# Shaping a minibinder against a GIY-YIG domain protein

The target is a bacterial GIY-YIG domain-containing protein, or possibly one domain of it: MKIGTYEFNRICNIEPEQNSGGLVSQYMPQSRYKNKNRLPLNRYGKGPFCKFRIPNCYPVSGVYAIVVGDKVKYIGECLNLSLRYNMGYGIISPRNCFKGGQETNCRVNNLVYEAASAGLKISLWFLQTGDYKAVESKLRATMEPEWNRI

The starting design is a 64-residue minibinder: QFVFTEEELEELLEEFRLYISHEGGYLTVRFQFEDGDEITVAFPADASYRSILKQVYYYFEDDD

The site combines a hydrophobic patch (target L83, M87 and I91) with a polar rim that includes K51, R53 and R95. The binder lays its third strand along the target, flanked by its second strand and two helices. All structures and binding changes here are computational predictions, not measurements.

## The first helix and the sheet

The first mutant combines E11L and F33L. Binder E11 hydrogen-bonds to target Y33 and forms a salt bridge with R95, while binder F33 rests on target M87 and I91. Predicted engagement of the target wanes. L11 only grazes R95, and L33 keeps just I91. Either the lost polar bonds or the reduced packing could be responsible.

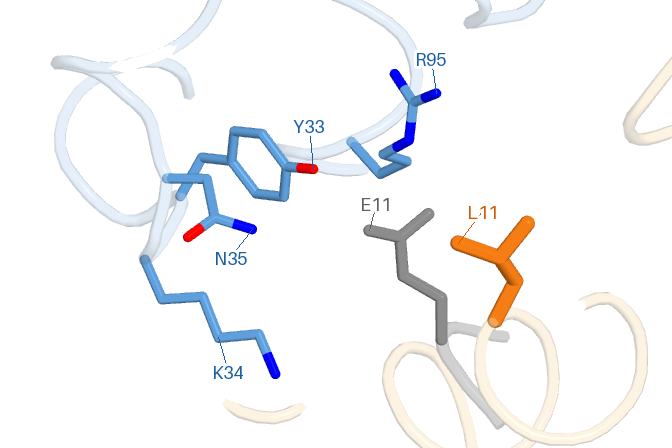
E11L near target Y33, K34 and R95, with the old side chain gray, the new one orange and target residues blue. Here and below, any dashes link polar atoms that lie close in one sampled model; some don't hold up in repeat predictions, and the text doesn't count them.

Next come E15P and Y57F. Binder E15 hydrogen-bonds to target S93 and the R95 backbone, whereas Y57 has no lasting target contact. The pair hurts predicted binding. Neither new residue holds the target. Proline cannot replace glutamate's bonds and may distort the helix, though Y57F could also contribute.

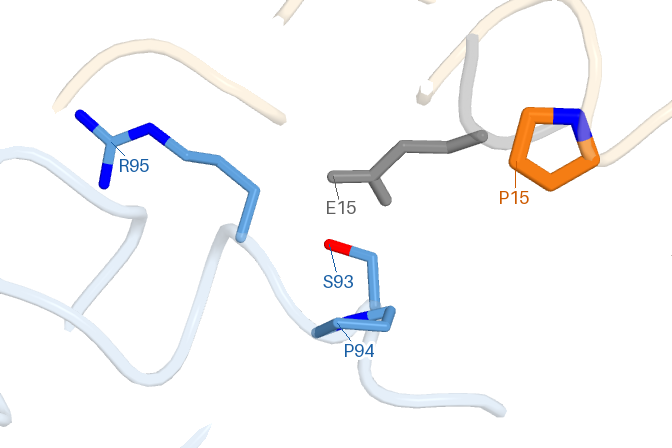
E15P beside target S93, P94 and R95.

F31H and V41I alter two sheet residues, the first lying against target M87 and the second against S82 and L83. This mutant is predicted to bind about as well as the best design so far, which remains the start. The pose shifts, H31 leaves M87, and I41 reaches it instead. New packing may offset the losses, which include binder E11's polar bonds.

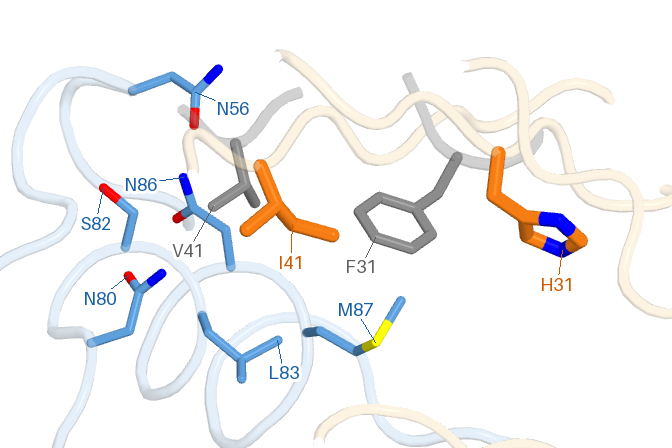
V41I and F31H with target S82, L83, N86 and M87.

E11L returns with F31Q, replacing the binder's partner for target Y33 and R95 and one of its rings on M87. Modelled engagement weakens. L11 makes no steady contact, Q31 only brushes M87, and binder F16 and F33 lose M87 too. Both E11L mutants fare worse, suggesting a preference for glutamate, but neither isolates the swap.

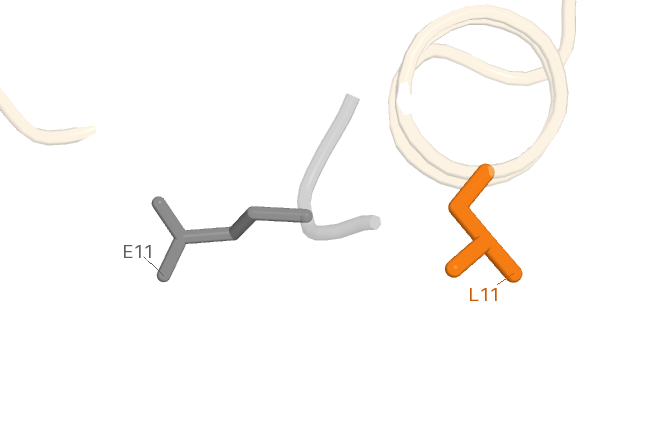
E11L with the old binder overlaid on the new pose and no target residue near enough to draw.

## The polar rim and the binder's tail

In the D35Q and F60L mutant, the outgoing aspartate pairs with target K51. The phenylalanine packs against target M87 and S93 and shares a backbone bond with Q102. The swaps neither help nor hurt predicted binding appreciably. Q35 settles against target R32 and the L60 backbone bonds to N96, perhaps compensating.

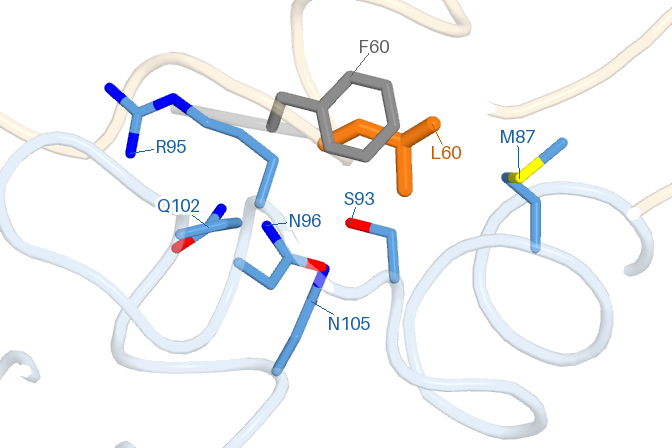
F60L among target M87, S93, N96 and Q102.

E38Y changes a residue whose backbone bonds to target R53. Its companion, D64E, changes the terminal residue, which touches target Y74 and T104 and forms salt bridges with R107 and R140. The mutant is computed to be about as good a binder as the start. Y38 keeps the backbone bond, which needs no particular side chain. E64 loses its contacts, so they may matter little or be offset by new ones from the second helix.

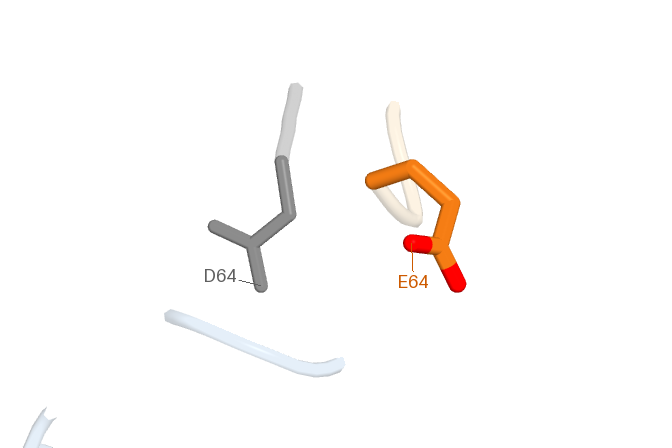
D64E with the old binder overlaid on the new pose and no target residue near enough to draw.

## Around the third strand

F43I replaces a binder ring that lies against target L83. Predicted engagement falls sharply, and no reliable pose emerges. Because this swap stands alone, the loss belongs to position 43. The ring may supply packing against L83, or support for the binder's fold, that isoleucine cannot.

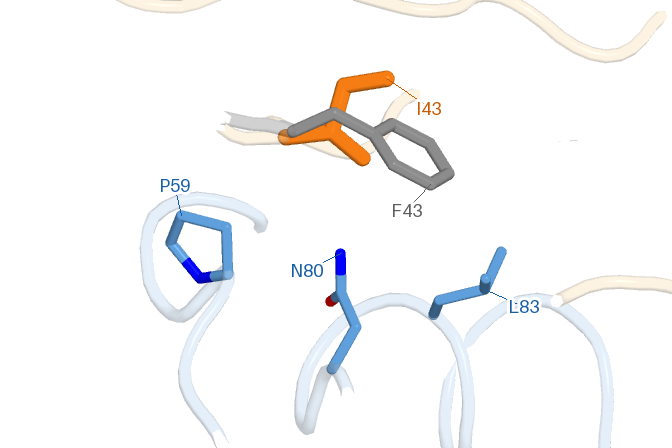
F43I near target P59, N80 and L83.

Binder A42, which touches target P59 and bonds through its backbone to N56 and N80, is swapped in A42V. This has little effect on predicted binding. V42 preserves those contacts and adds packing on N56, so there seems to be room for valine but little reward.

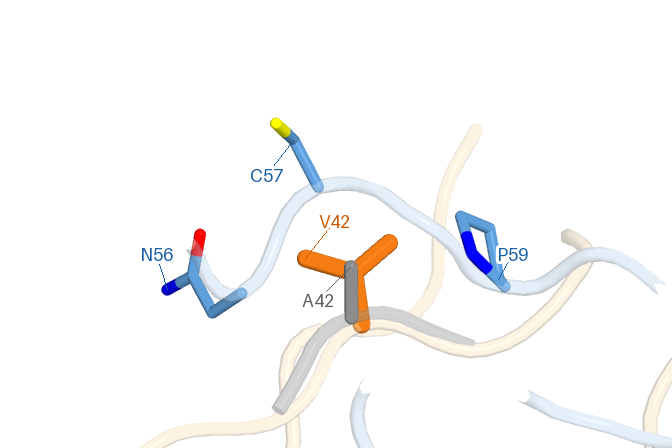
A42V beside target N56, C57 and P59.

Y26H and Q55I follow. Binder Y26 rests on target P59, while Q55 only skims N80 and L83. The mutant is predicted to be a far worse binder than the start. Without a dependable pose, its contacts offer no explanation, and either swap could be responsible.

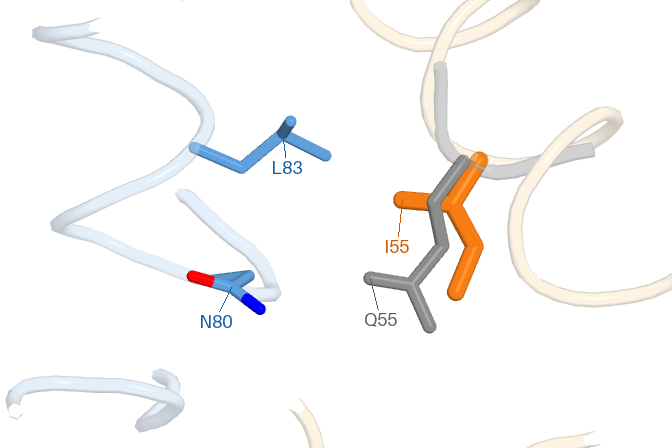
Q55I near target N80 and L83.

I39V trims one methyl group from a binder residue nestled among target R53, N86, M87 and I91. Predicted engagement intensifies, making this the best design so far. V39 retains the last three contacts, and binder T40 gains a backbone hydrogen bond to N86. The smaller side chain probably lets the strand sit closer.

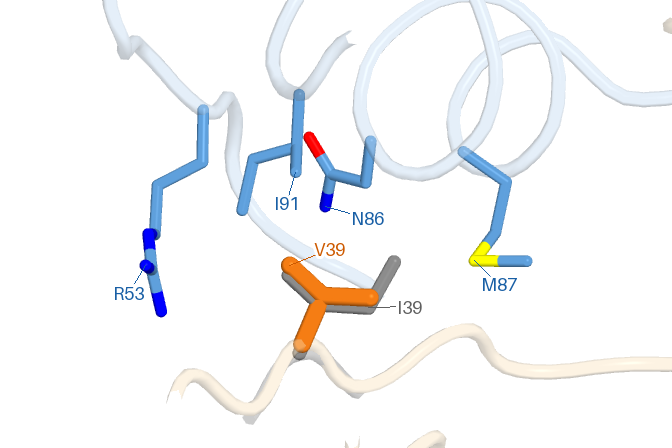
I39V among target R53, N86, M87 and I91.

## The second helix and its neighbors

With V39 in place, the next mutant adds E15A and Y59I. Binder E15 bonds to the target R95 backbone, and Y59 lies on L83 and R84. These swaps hurt computed binding. A15 loses contact, and the T40 bond to target N86 disappears. I59 keeps its packing and adds a backbone bond to target N105, making position 15 the likelier, though unproven, cause.

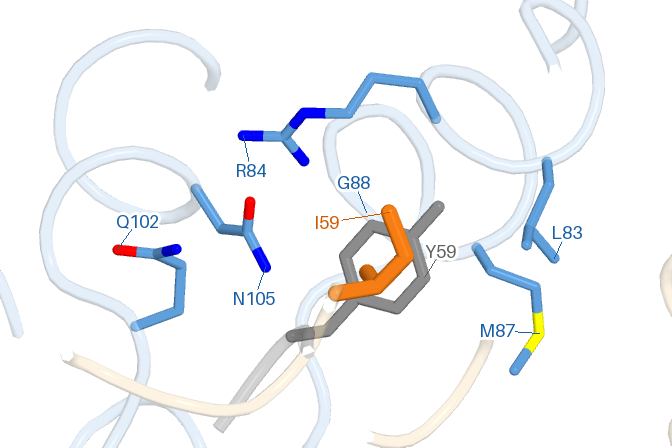
Y59I with target L83, R84, M87 and N105.

F60L is now tried alone on the I39V design, where F60 only grazes target S93, R95, N96 and G100 through Q102. Predicted binding roughly matches the best design so far. L60 also touches its surroundings lightly, suggesting that the ring is dispensable.

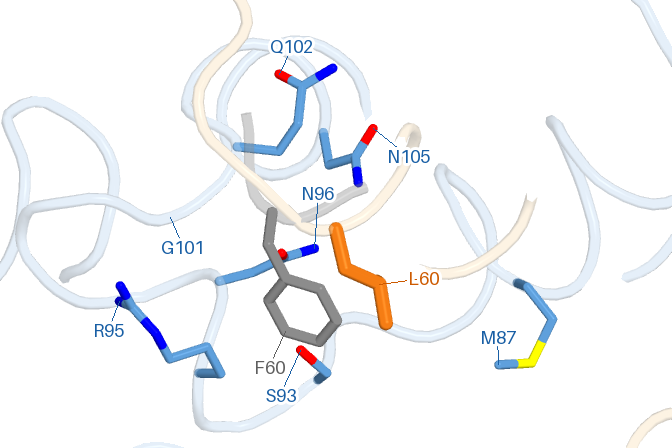
F60L near target M87, S93, N96 and Q102.

V56T and Y59V change a binder residue that brushes target L83 and M87 and another that covers L83 and R84. Modelled engagement strengthens, and both swaps are carried forward. T56 remains a light contact, while V59 adds M87 packing and a backbone bond to target N105. Binder F31 also reaches L83. A compact residue at 59 may seat the helix better, but isoleucine made the same N105 bond in a weaker mutant, and T56 may share the credit.

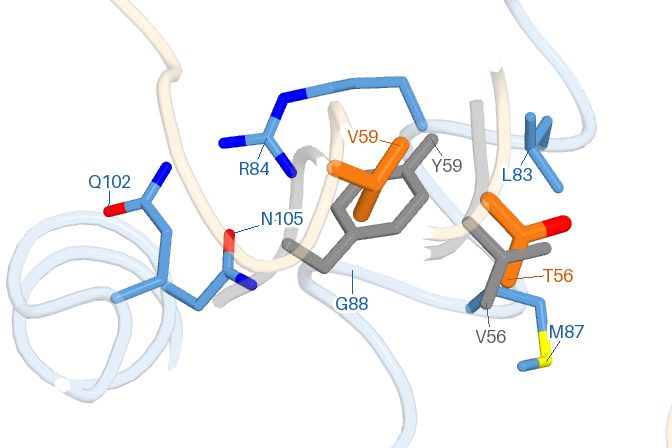
Y59V and V56T with target L83, R84, M87 and N105.

D37T and F60M are added next. Binder D37 forms a salt bridge with target K51, and F60 now packs on S93. The pair helps predicted binding and becomes the best design so far. T37 hydrogen-bonds to K51 and packs on target I91, while M60 reaches M87. Binder D35 trades target K51 for Y27. Both new side chains plausibly improve coverage of the hydrophobic patch, though their effects cannot be separated.

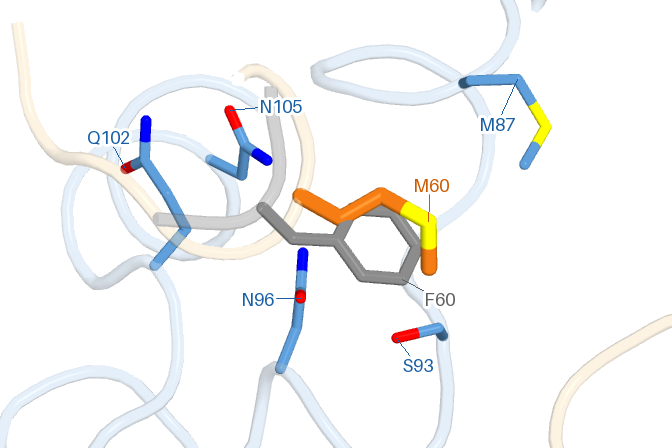
F60M near target M87, S93 and N96.

E38R and E61L remove two binder glutamates, the first bonded by its backbone to target R53 and the second barely reaching R95, N96 and G100 through Q102. The mutant is expected to bind about as well as the best design so far and is not kept. R38 retains the backbone bond, and L61 packs on R95 and N96, apparently without net benefit.

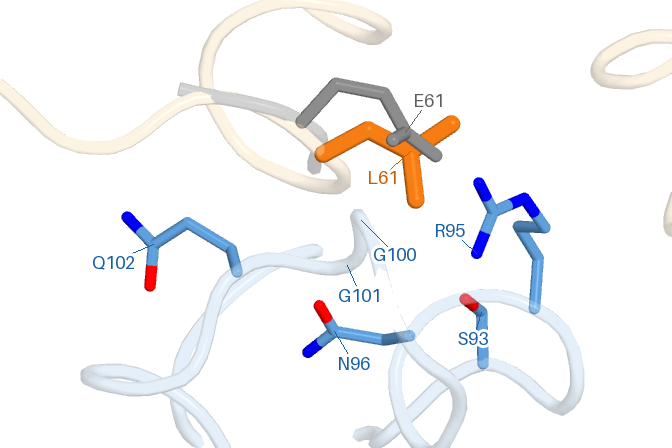
E61L near target R95, N96 and Q102.

E15K and E61R reverse two charges. Binder E15 packs on target P94 and R95 and bonds to the R95 backbone, while E61 sits loosely nearby. Predicted engagement wanes. K15 only skims S93 and R95, and R61 brings positive charge close to R95. Repulsion and the lost hydrogen bond are both plausible causes.

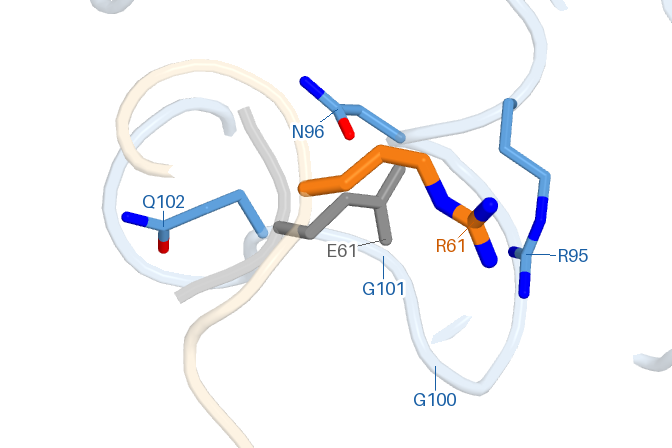
E61R near target R95, N96 and Q102.

## The interface as a whole

The best design overall carries D37T, I39V, V56T, Y59V and F60M, and is predicted to bind far better than the start, with a confidently modelled interface: QFVFTEEELEELLEEFRLYISHEGGYLTVRFQFEDGTEVTVAFPADASYRSILKQTYYVMEDDD

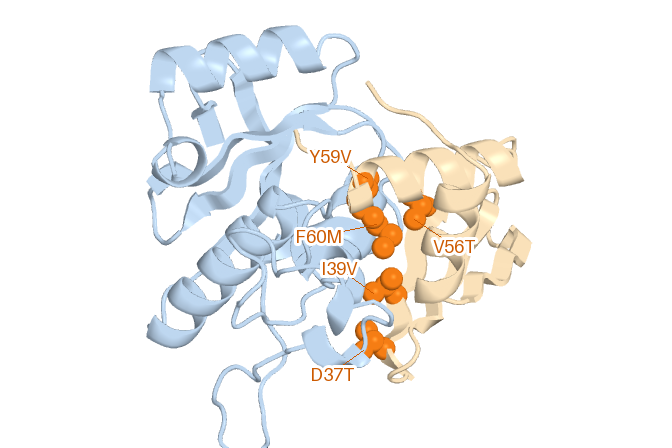
The final complex, with the target pale blue, the binder pale orange and side chains that differ from the start shown as orange spheres.

The predictions favor close hydrophobic coverage of target L83, M87 and I91, supplied by binder F16, F31, F33, V39, V41, F43, V59 and M60. The clearest preferences, each from a single swap, are phenylalanine over isoleucine at 43 and valine over isoleucine at 39. Threonine at 37 and 56, valine at 59 and methionine at 60 are supported only as members of pairs.

The third strand's backbone, at binder positions 38, 40 and 42, bonds to target R53, N86, N56 and N80, and the side chains at 38 and 42 tolerate some variation. At the rim, the predictions favor keeping glutamate at binder 11 and 15, near target R95, although those positions were never changed alone. They argue against adding positive charge beside R95, replacing the ring at 43 with isoleucine, or combining Y26H with Q55I.